The target is a RidA family protein from Streptomyces.

Target sequence: MRVGPFLFTSGQGPLDPVTGEMPADFGAQVRQVLANVEAVVAAVGGDRTSITRCTCYLADPSHFPQFNAVYREFFADCTPLPARTTVVARPVREGVLVEMDAVAALG

Starting binder sequence: GREERIEAFLEFVEARMRDINEEMRELFAKVENEEDYEKAMEEIEEMAEEMADEAEDEFKNLLGDDDPDFDFDIDMRLFGNGGFVFVIELQ

The two are predicted to dock like this:
């Protein structure tokens, strides 16, 4: 009997891992965070459809509508969408508006 | 049954991962230079090793008497930006 693999990622911020640059725009930060989560999942053999749960950390609750729009666009072709918990949390450092961690199932 | 205990084990792992992620956020909030970053990375690695030990203990608690051939593997991959992923498989 084989169960898994399951992936549990650390929190991913909005830095481009190649260039070290971070977008100032909130929507662009969300796209970068989602890309970073996807890249971690891909490194161990998954893809965005493998993602079953996301925990999203927003610095400013007023950003939730735009966050939600970008999130739904990113997962538009995934059925079902990942389970999501969104919390307001102090940013790791100045300029970071959003972070995300994820759980994925590959089996 | 076994499925419910596997689910409980995975919930334990997820909860511990949330604790580590919270601690990581606090550690990185205090980083001001390269030395602080290196120390934060060492602490994160220690937390990940401790979590792996805790997962082994919880697996034995929940599933250890169920089937002596049923076990799990845990692997951790570190990324250069301070991120990591645990990969867990039961068989």
């Amino acid at each position: 009997m084989r169960v898994g693999p399951f992936l549990f990622t650390s929190g991913q911020g909005p830095l481009d891992p190649v260039t070290g640059e971070m977008p100032a725009d909130f929507g662009a930060q969300v796209r970068q965070v989602l890309a970073n989560v996807e890249a971690v999942v891909a490194a161990v053999g998954g893809d965005r459809t493998s993602i079953t749960r996301c925990t999203c950390y927003l610095a400013d609750p007023s950003h939730f509508p735009q966050f939600n729009a970008v999130y739904r666009e990113f997962f538009a072709d995934c059925t079902p969408l990942p389970a999501r918990t969104t919390v307001v949390a102090r940013p790791v450092r100045e300029g970071v508006l959003v972070e995300m961690d994820a759980v994925a199932a590959l089996g | 049954g076994r499925e419910e205990r596997i689910e409980a084990f995975l919930e334990f792992v997820e909860a511990r991962m949330r604790d580590i992620n919270e601690e990581m956020r606090e550690l990185f909030a205090k980083v001001e230079n390269e030395e602080d970053y290196e120390k934060a990375m060492e602490e994160i690695e220690e937390m990940a090793e401790e979590m792996a030990d805790e997962a082994e203990d919880e697996f034995k608690n929940l599933l250890g008497d169920d089937d002596p051939d049923f076990d799990f593997d845990i692997d951790m991959r570190l990324f250069g930006n301070g991120g990591f992923v645990f990969v867990i498989e039961l068989q």

All structures and binding outcomes here are computed predictions, and none has been measured in the laboratory.

## Mutant 1

What happens with the binder substitutions M17E, R77Q and L90M? Helical Met17 packs against target Phe8 and Thr9. On the binder's strands, Arg77 touches target Val44 and hydrogen-bonds to the Ala43 backbone, while Leu90 pairs backbones with target Val3.

Result: The modelled interface deteriorates sharply, and the starting design remains the current lead. No reliable pose emerges, but placing a charge against target Phe8 may be costly.

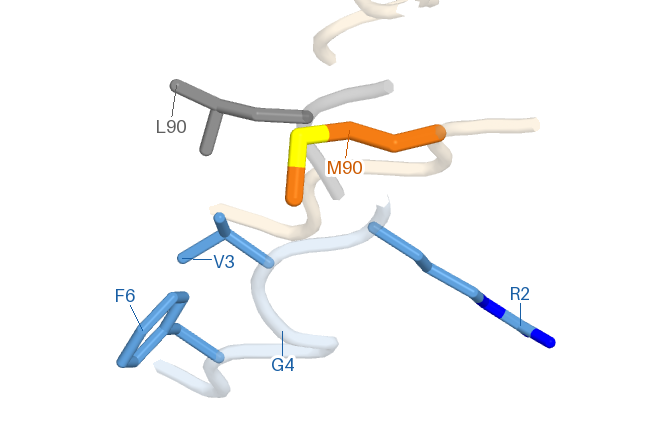
L90M, overlaid on the earlier pose near target Arg2, Val3 and Phe6, with the old side chain gray, the new one orange and target residues blue. In every panel, a dashed line is a polar contact in that particular model; the description keeps to bonds found in a majority of the models.

## Mutant 2

How do G83S, L90F and Q91N fare? On the second strand, Gly83 grazes target Ser10 and Gln12, and Leu90 pairs with target Val3. Terminal Gln91 touches target Arg2.

Result: This mutant is predicted to bind better and becomes the current lead. Phe90 trades the backbone bond for packing on target Phe6, Ser83 also brushes target Val40, and Asn91 has no lasting contact. Aromatic packing may help, though no substitution is tested alone.

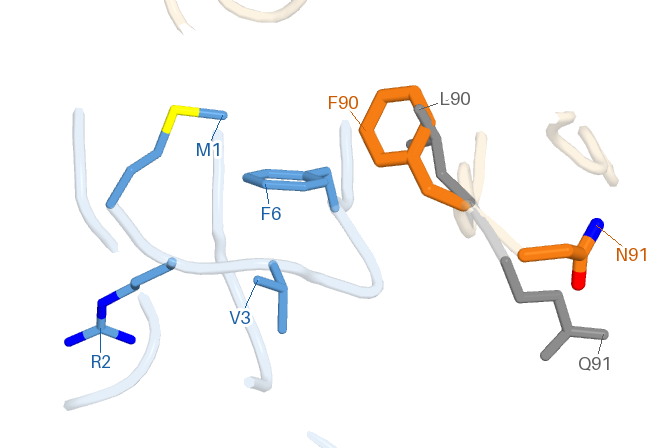
L90F and Q91N beside target Met1, Arg2, Val3 and Phe6.

## Mutant 3

What follows from R18L, F79D and F90M? Helical Arg18 only skims target Tyr57. Phe79, on the first strand, covers target Val40 and Ala43, and Phe90 meets target Phe6.

Result: The predicted effect is negative. Leu18 touches target Thr55, and Met90 contacts target Val3 and Phe6, but Asp79 loses its hold. A short, charged side chain probably suits that nonpolar patch poorly.

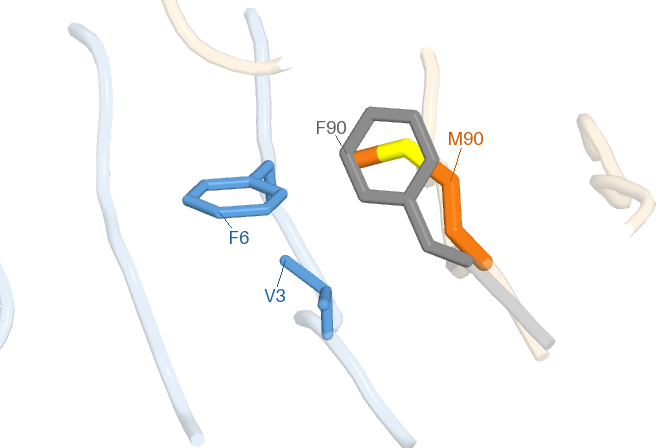
F90M near target Val3 and Phe6.

## Mutant 4

What do F28Y, S83E and E89V do? Helical Phe28 brushes target Val92, Ser83 lies loosely by target Ser10, Gln12 and Val40, and Glu89 on the second strand touches target Pro5.

Result: Predicted binding is far worse. Tyr28, Glu83 and Val89 pack on target Val92, Gln12 and Pro5 respectively, while binder Val87 loses target Leu7. Position 83 may have little room for a large, charged residue, but the contacts leave the cause unclear.

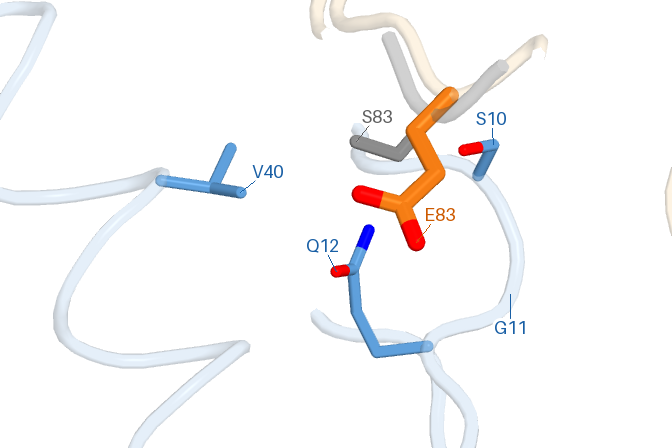
S83E beside target Ser10, Gly11, Gln12 and Val40.

## Mutant 5

How does the binder respond to L10F, E14L and F79V? In the first helix, Leu10 rests on target Phe6 and Phe8, while Glu14 touches target Phe8 and Val103 and forms a salt bridge with Arg53. Phe79 covers target Val40 and Ala43.

Result: The modelled interface deteriorates. Phe10 and Val79 keep the same partners, but Leu14 cannot form the salt bridge. That loss may matter, even though binder Glu11 now pairs with target Arg53.

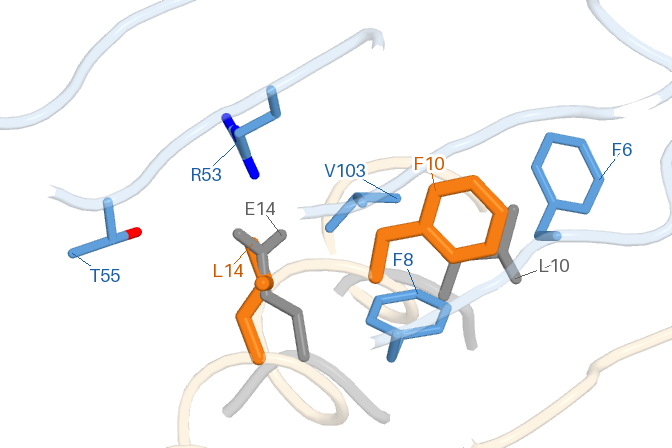
E14L and L10F near target Phe6, Phe8 and Arg53.

## Mutant 6

What comes of R25V and F84H? Helical Arg25 bridges to target Glu99, hydrogen-bonds to the Arg90 backbone and touches Val92. Phe84, on the second strand, packs on target Ser10 and bonds to it through the backbone.

Result: The mutant is predicted to bind worse. His84 preserves those contacts, whereas Val25 keeps only target Val92, and binder Asn21 loses its bond to target Asp101. Either substitution could be responsible.

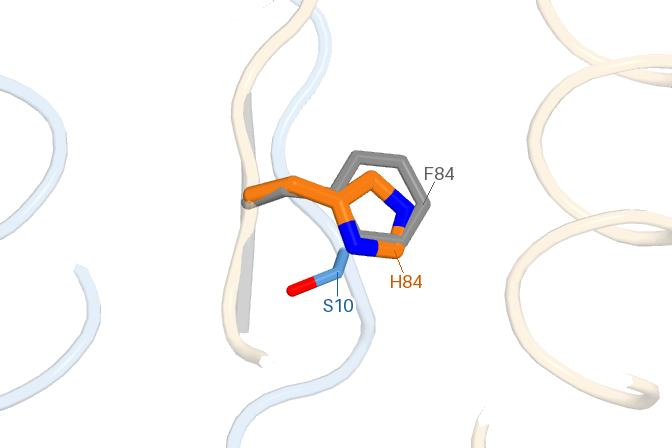
F84H beside target Ser10.

## Mutant 7

What is the effect of E7K, F86Y and F90M? Helical Glu7 touches target Met1. On the second strand, Phe86 pairs backbones with target Phe8, and Phe90 meets target Phe6.

Result: Predicted binding is essentially unchanged, and the current lead stays. Lys7 leaves target Met1, Tyr86 keeps the pairing, and Met90 contacts target Val3 and Phe6. Methionine seems acceptable here, which points to R18L or F79D as the trouble in mutant 3.

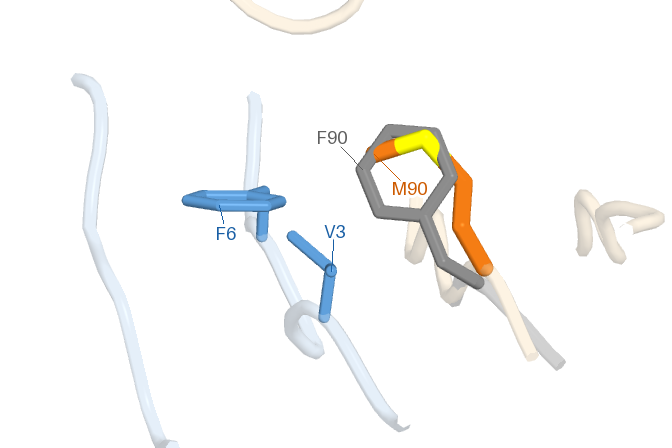
F90M alongside target Val3 and Phe6.

## Mutant 8

How do F79K, F86A and I88L fare together? Phe79 covers target Val40 and Ala43, and Phe86 pairs with target Phe8. Further along that strand, Ile88 pairs with target Phe6 and packs on Phe8.

Result: The predicted effect is strongly negative. Both backbone pairings survive, but Lys79, like Asp79, abandons the nonpolar patch. Removing the ring at position 86 may also undermine the binder's own packing.

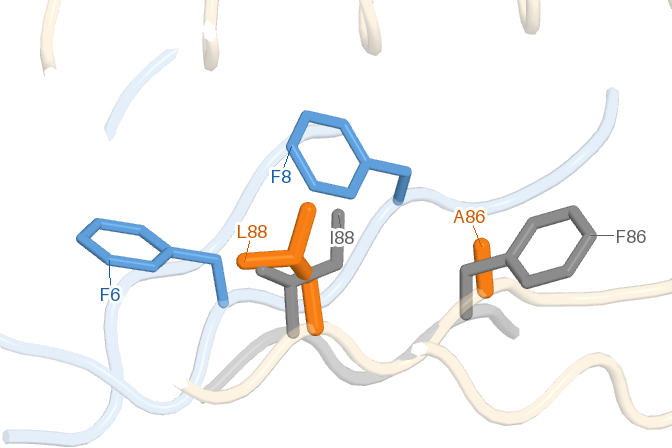
I88L and F86A against target Phe6 and Phe8.

## Mutant 9

What happens with N21L, R77K and N81T? Helical Asn21 touches target Ser10 and hydrogen-bonds to Asp101 and the Gly11 backbone. Arg77 engages target Ala43 and Val44, and the loop residue Asn81 grazes target Pro17.

Result: The modelled interface deteriorates badly. Thr81 packs on target Pro17, but Leu21 and Lys77 stay in contact without their hydrogen bonds. Leucine probably leaves target Asp101 short of a polar partner, and lysine may not reproduce arginine's bonding geometry.

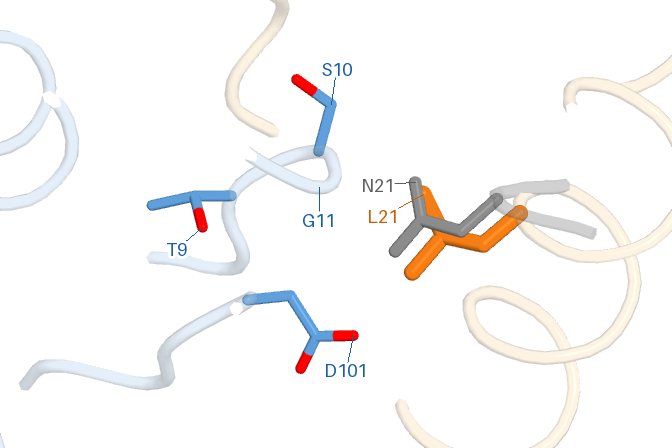
N21L near target Thr9, Ser10, Gly11 and Asp101.

## Mutant 10

What do E14G, N21D and S83G change? Glu14 bridges to target Arg53, Asn21 bonds to target Gly11 and Asp101, and Ser83 brushes target Ser10, Gln12 and Val40.

Result: Predicted binding worsens. Gly14 loses the salt bridge, and Gly83 only skims target Ser10. Asp21 keeps its bond to target Gly11 but not to Asp101, plausibly because the two acids repel. Glycine may also loosen the helix.

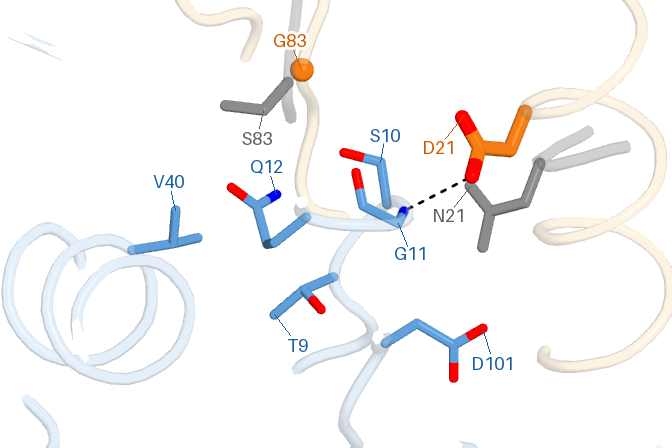
N21D and S83G near target Ser10, Gly11, Gln12 and Asp101.

## Mutant 11

What follows from M17I, R77E and I88P? Met17 packs on target Phe8, Arg77 engages target Ala43 and Val44, and Ile88 pairs with target Phe6 while touching Phe8.

Result: The mutant is predicted to bind far worse, with no dependable pose. Proline lacks a backbone amide hydrogen and likely disrupts the strand pairing, though the other substitutions may contribute.

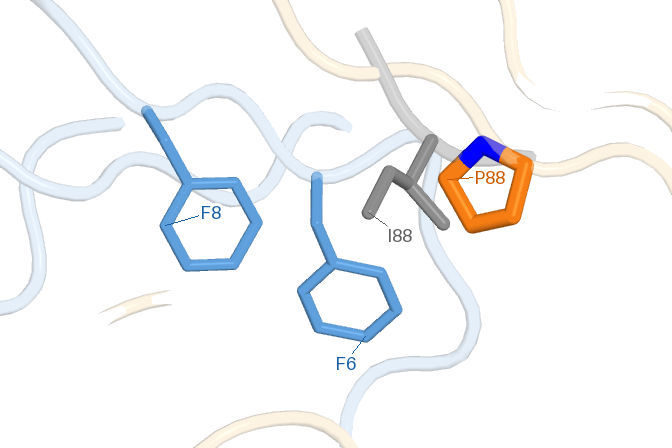
I88P overlaid on the earlier pose beside target Phe6 and Phe8.

## Mutant 12

How do I6Y, R25S and I88L play out? Helical Ile6 touches target Met1, Arg25 reaches target Arg90, Val92 and Glu99, and Ile88 lies against target Phe6 and Phe8.

Result: The predicted effect is negative. Tyr6 has no stable contact, Ser25 merely brushes target Val92, and Leu88 keeps its partners. Binder Leu10 and Asn21 also lose contacts, hinting at a less snugly seated helix.

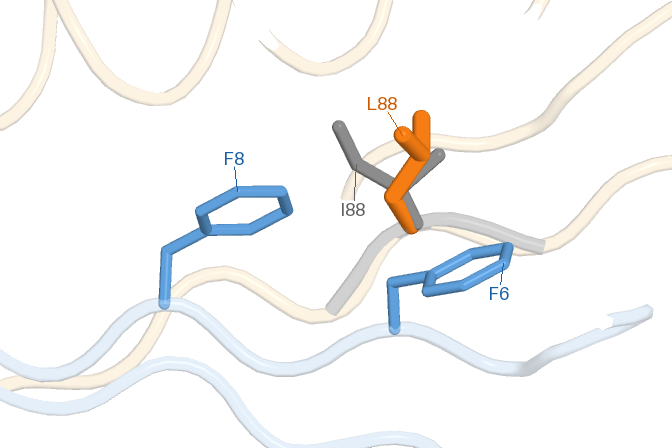
I88L beside target Phe6 and Phe8.

## Mutant 13

What comes of L10W and F86I? Leu10 rests on target Phe6 and Phe8, and Phe86 pairs backbones with target Phe8.

Result: Predicted binding falls steeply. Both positions keep their partners and only binder Val85 loses target Val44, so the contacts explain little. Tryptophan may crowd the interface, or position 86 may need its ring, as the alanine and tyrosine mutants also suggest.

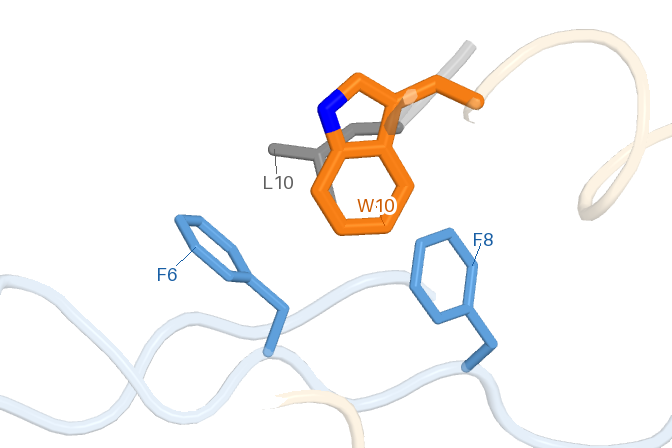
L10W against target Phe6 and Phe8.

## Mutant 14

How does the binder respond to E14D and M24R? Glu14 touches target Phe8 and Val103 and bridges to Arg53. Met24, in the same helix, packs on target Ser10.

Result: The modelled interface improves, making this the current lead. Asp14 packs less but keeps the salt bridge, unlike leucine or glycine. Arg24 still touches target Ser10 and adds a hydrogen bond to the Gly11 backbone, a plausible but unisolated source of the gain.

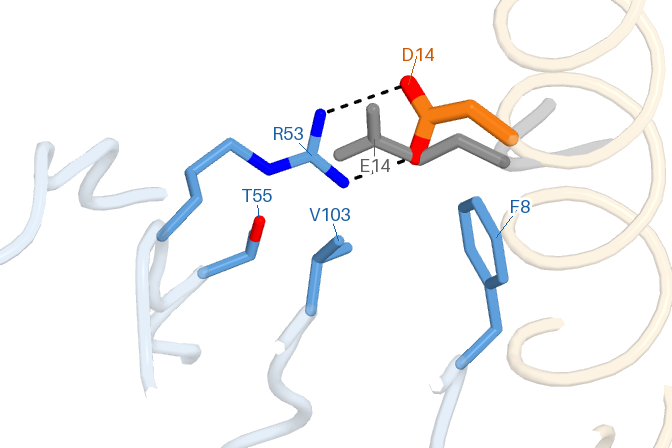
E14D near target Phe8, Arg53 and Val103.

## Mutant 15

What is the effect of I6R, Y37F and E89T? Ile6 now touches target Val3, and Tyr37 in the second helix has no lasting target contact. Glu89 bridges to target Arg2 and touches Pro5.

Result: The predicted effect is positive, and this mutant takes over as the current lead. Arg6 packs on target Val3 and Phe6, Phe37 still makes no steady contact, and Thr89 gives up the bridge and only grazes target Pro5. Arginine's long nonpolar stem may help, as might threonine's preference for strands.

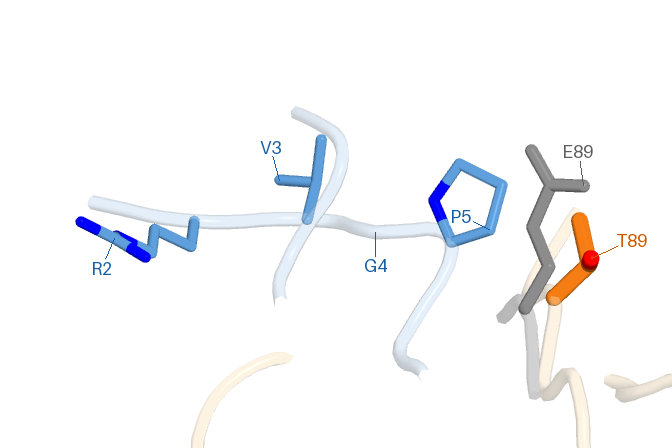
E89T beside target Arg2 and Pro5.

## Mutant 16

What happens with R25S, E26L and F79M? Arg25 reaches target Arg90, Val92 and Glu99, its helical neighbor Glu26 has no stable target contact, and Phe79 covers target Val40 and Ala43.

Result: Predicted binding holds about level, so the current lead stays. Ser25 and Leu26 brush target Val92, Met79 lightly touches the nonpolar patch, and binder Thr89 gains target Arg2. The Arg25 salt bridge appears dispensable here, unless the other substitutions compensate.

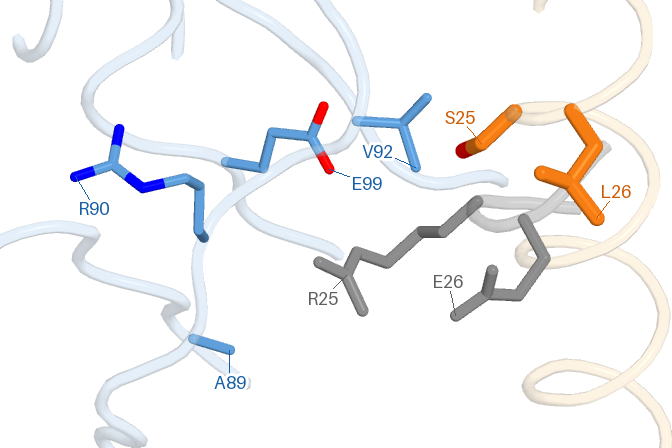
R25S and E26L near target Arg90, Val92 and Glu99.

## The final design

Mutant 15 is the best overall and is predicted to bind far better than the start. It carries I6R, E14D, M24R, Y37F, G83S, E89T, L90F and Q91N.

Final sequence: GREERREAFLEFVDARMRDINEERRELFAKVENEEDFEKAMEEIEEMAEEMADEAEDEFKNLLGDDDPDFDFDIDMRLFGNGSFVFVITFN

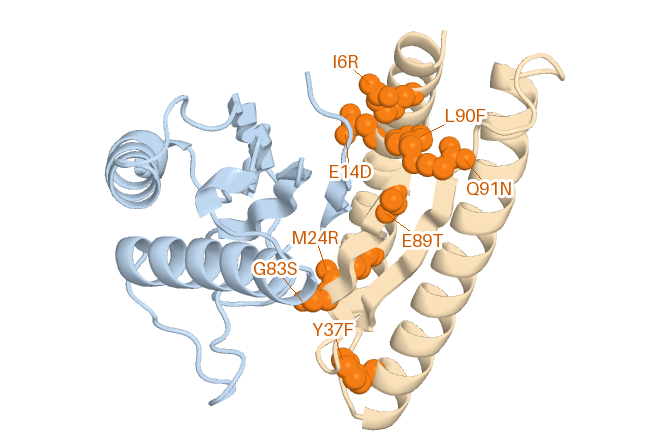
The final complex, with the target pale blue, the binder pale orange and side chains that differ from the start as orange spheres.

## What this target wants

The predictions favor a binder strand whose positions 84, 86 and 88 pair backbones with target Ser10, Phe8 and Phe6. Between them, binder Val85 and Val87 cover target Leu7 and Val44. Position 86 appears to need an aromatic ring, 90 accepts phenylalanine or methionine, and serine at 83 hydrogen-bonds to target Gln12 in the final model.

Along the binder's helix, the models favor nonpolar Leu10, Val13 and Met17 over target Phe8, with Arg6 reaching target Val3 and Phe6. They also favor an acid at 14 for target Arg53, asparagine at 21 for target Asp101 and Gly11, and arginine at 24 for the same target glycine. Binder Arg25 seems more negotiable. Against the target's helix, they prefer Arg77 and a large nonpolar residue at 79.

Since substitutions always come in groups, the warnings are inferences. The predictions argue against proline in the paired strand, charge at 17, 79 or 83, aromatic bulk at 10, loss of the acid at 14, and replacing Asn21 or Arg77.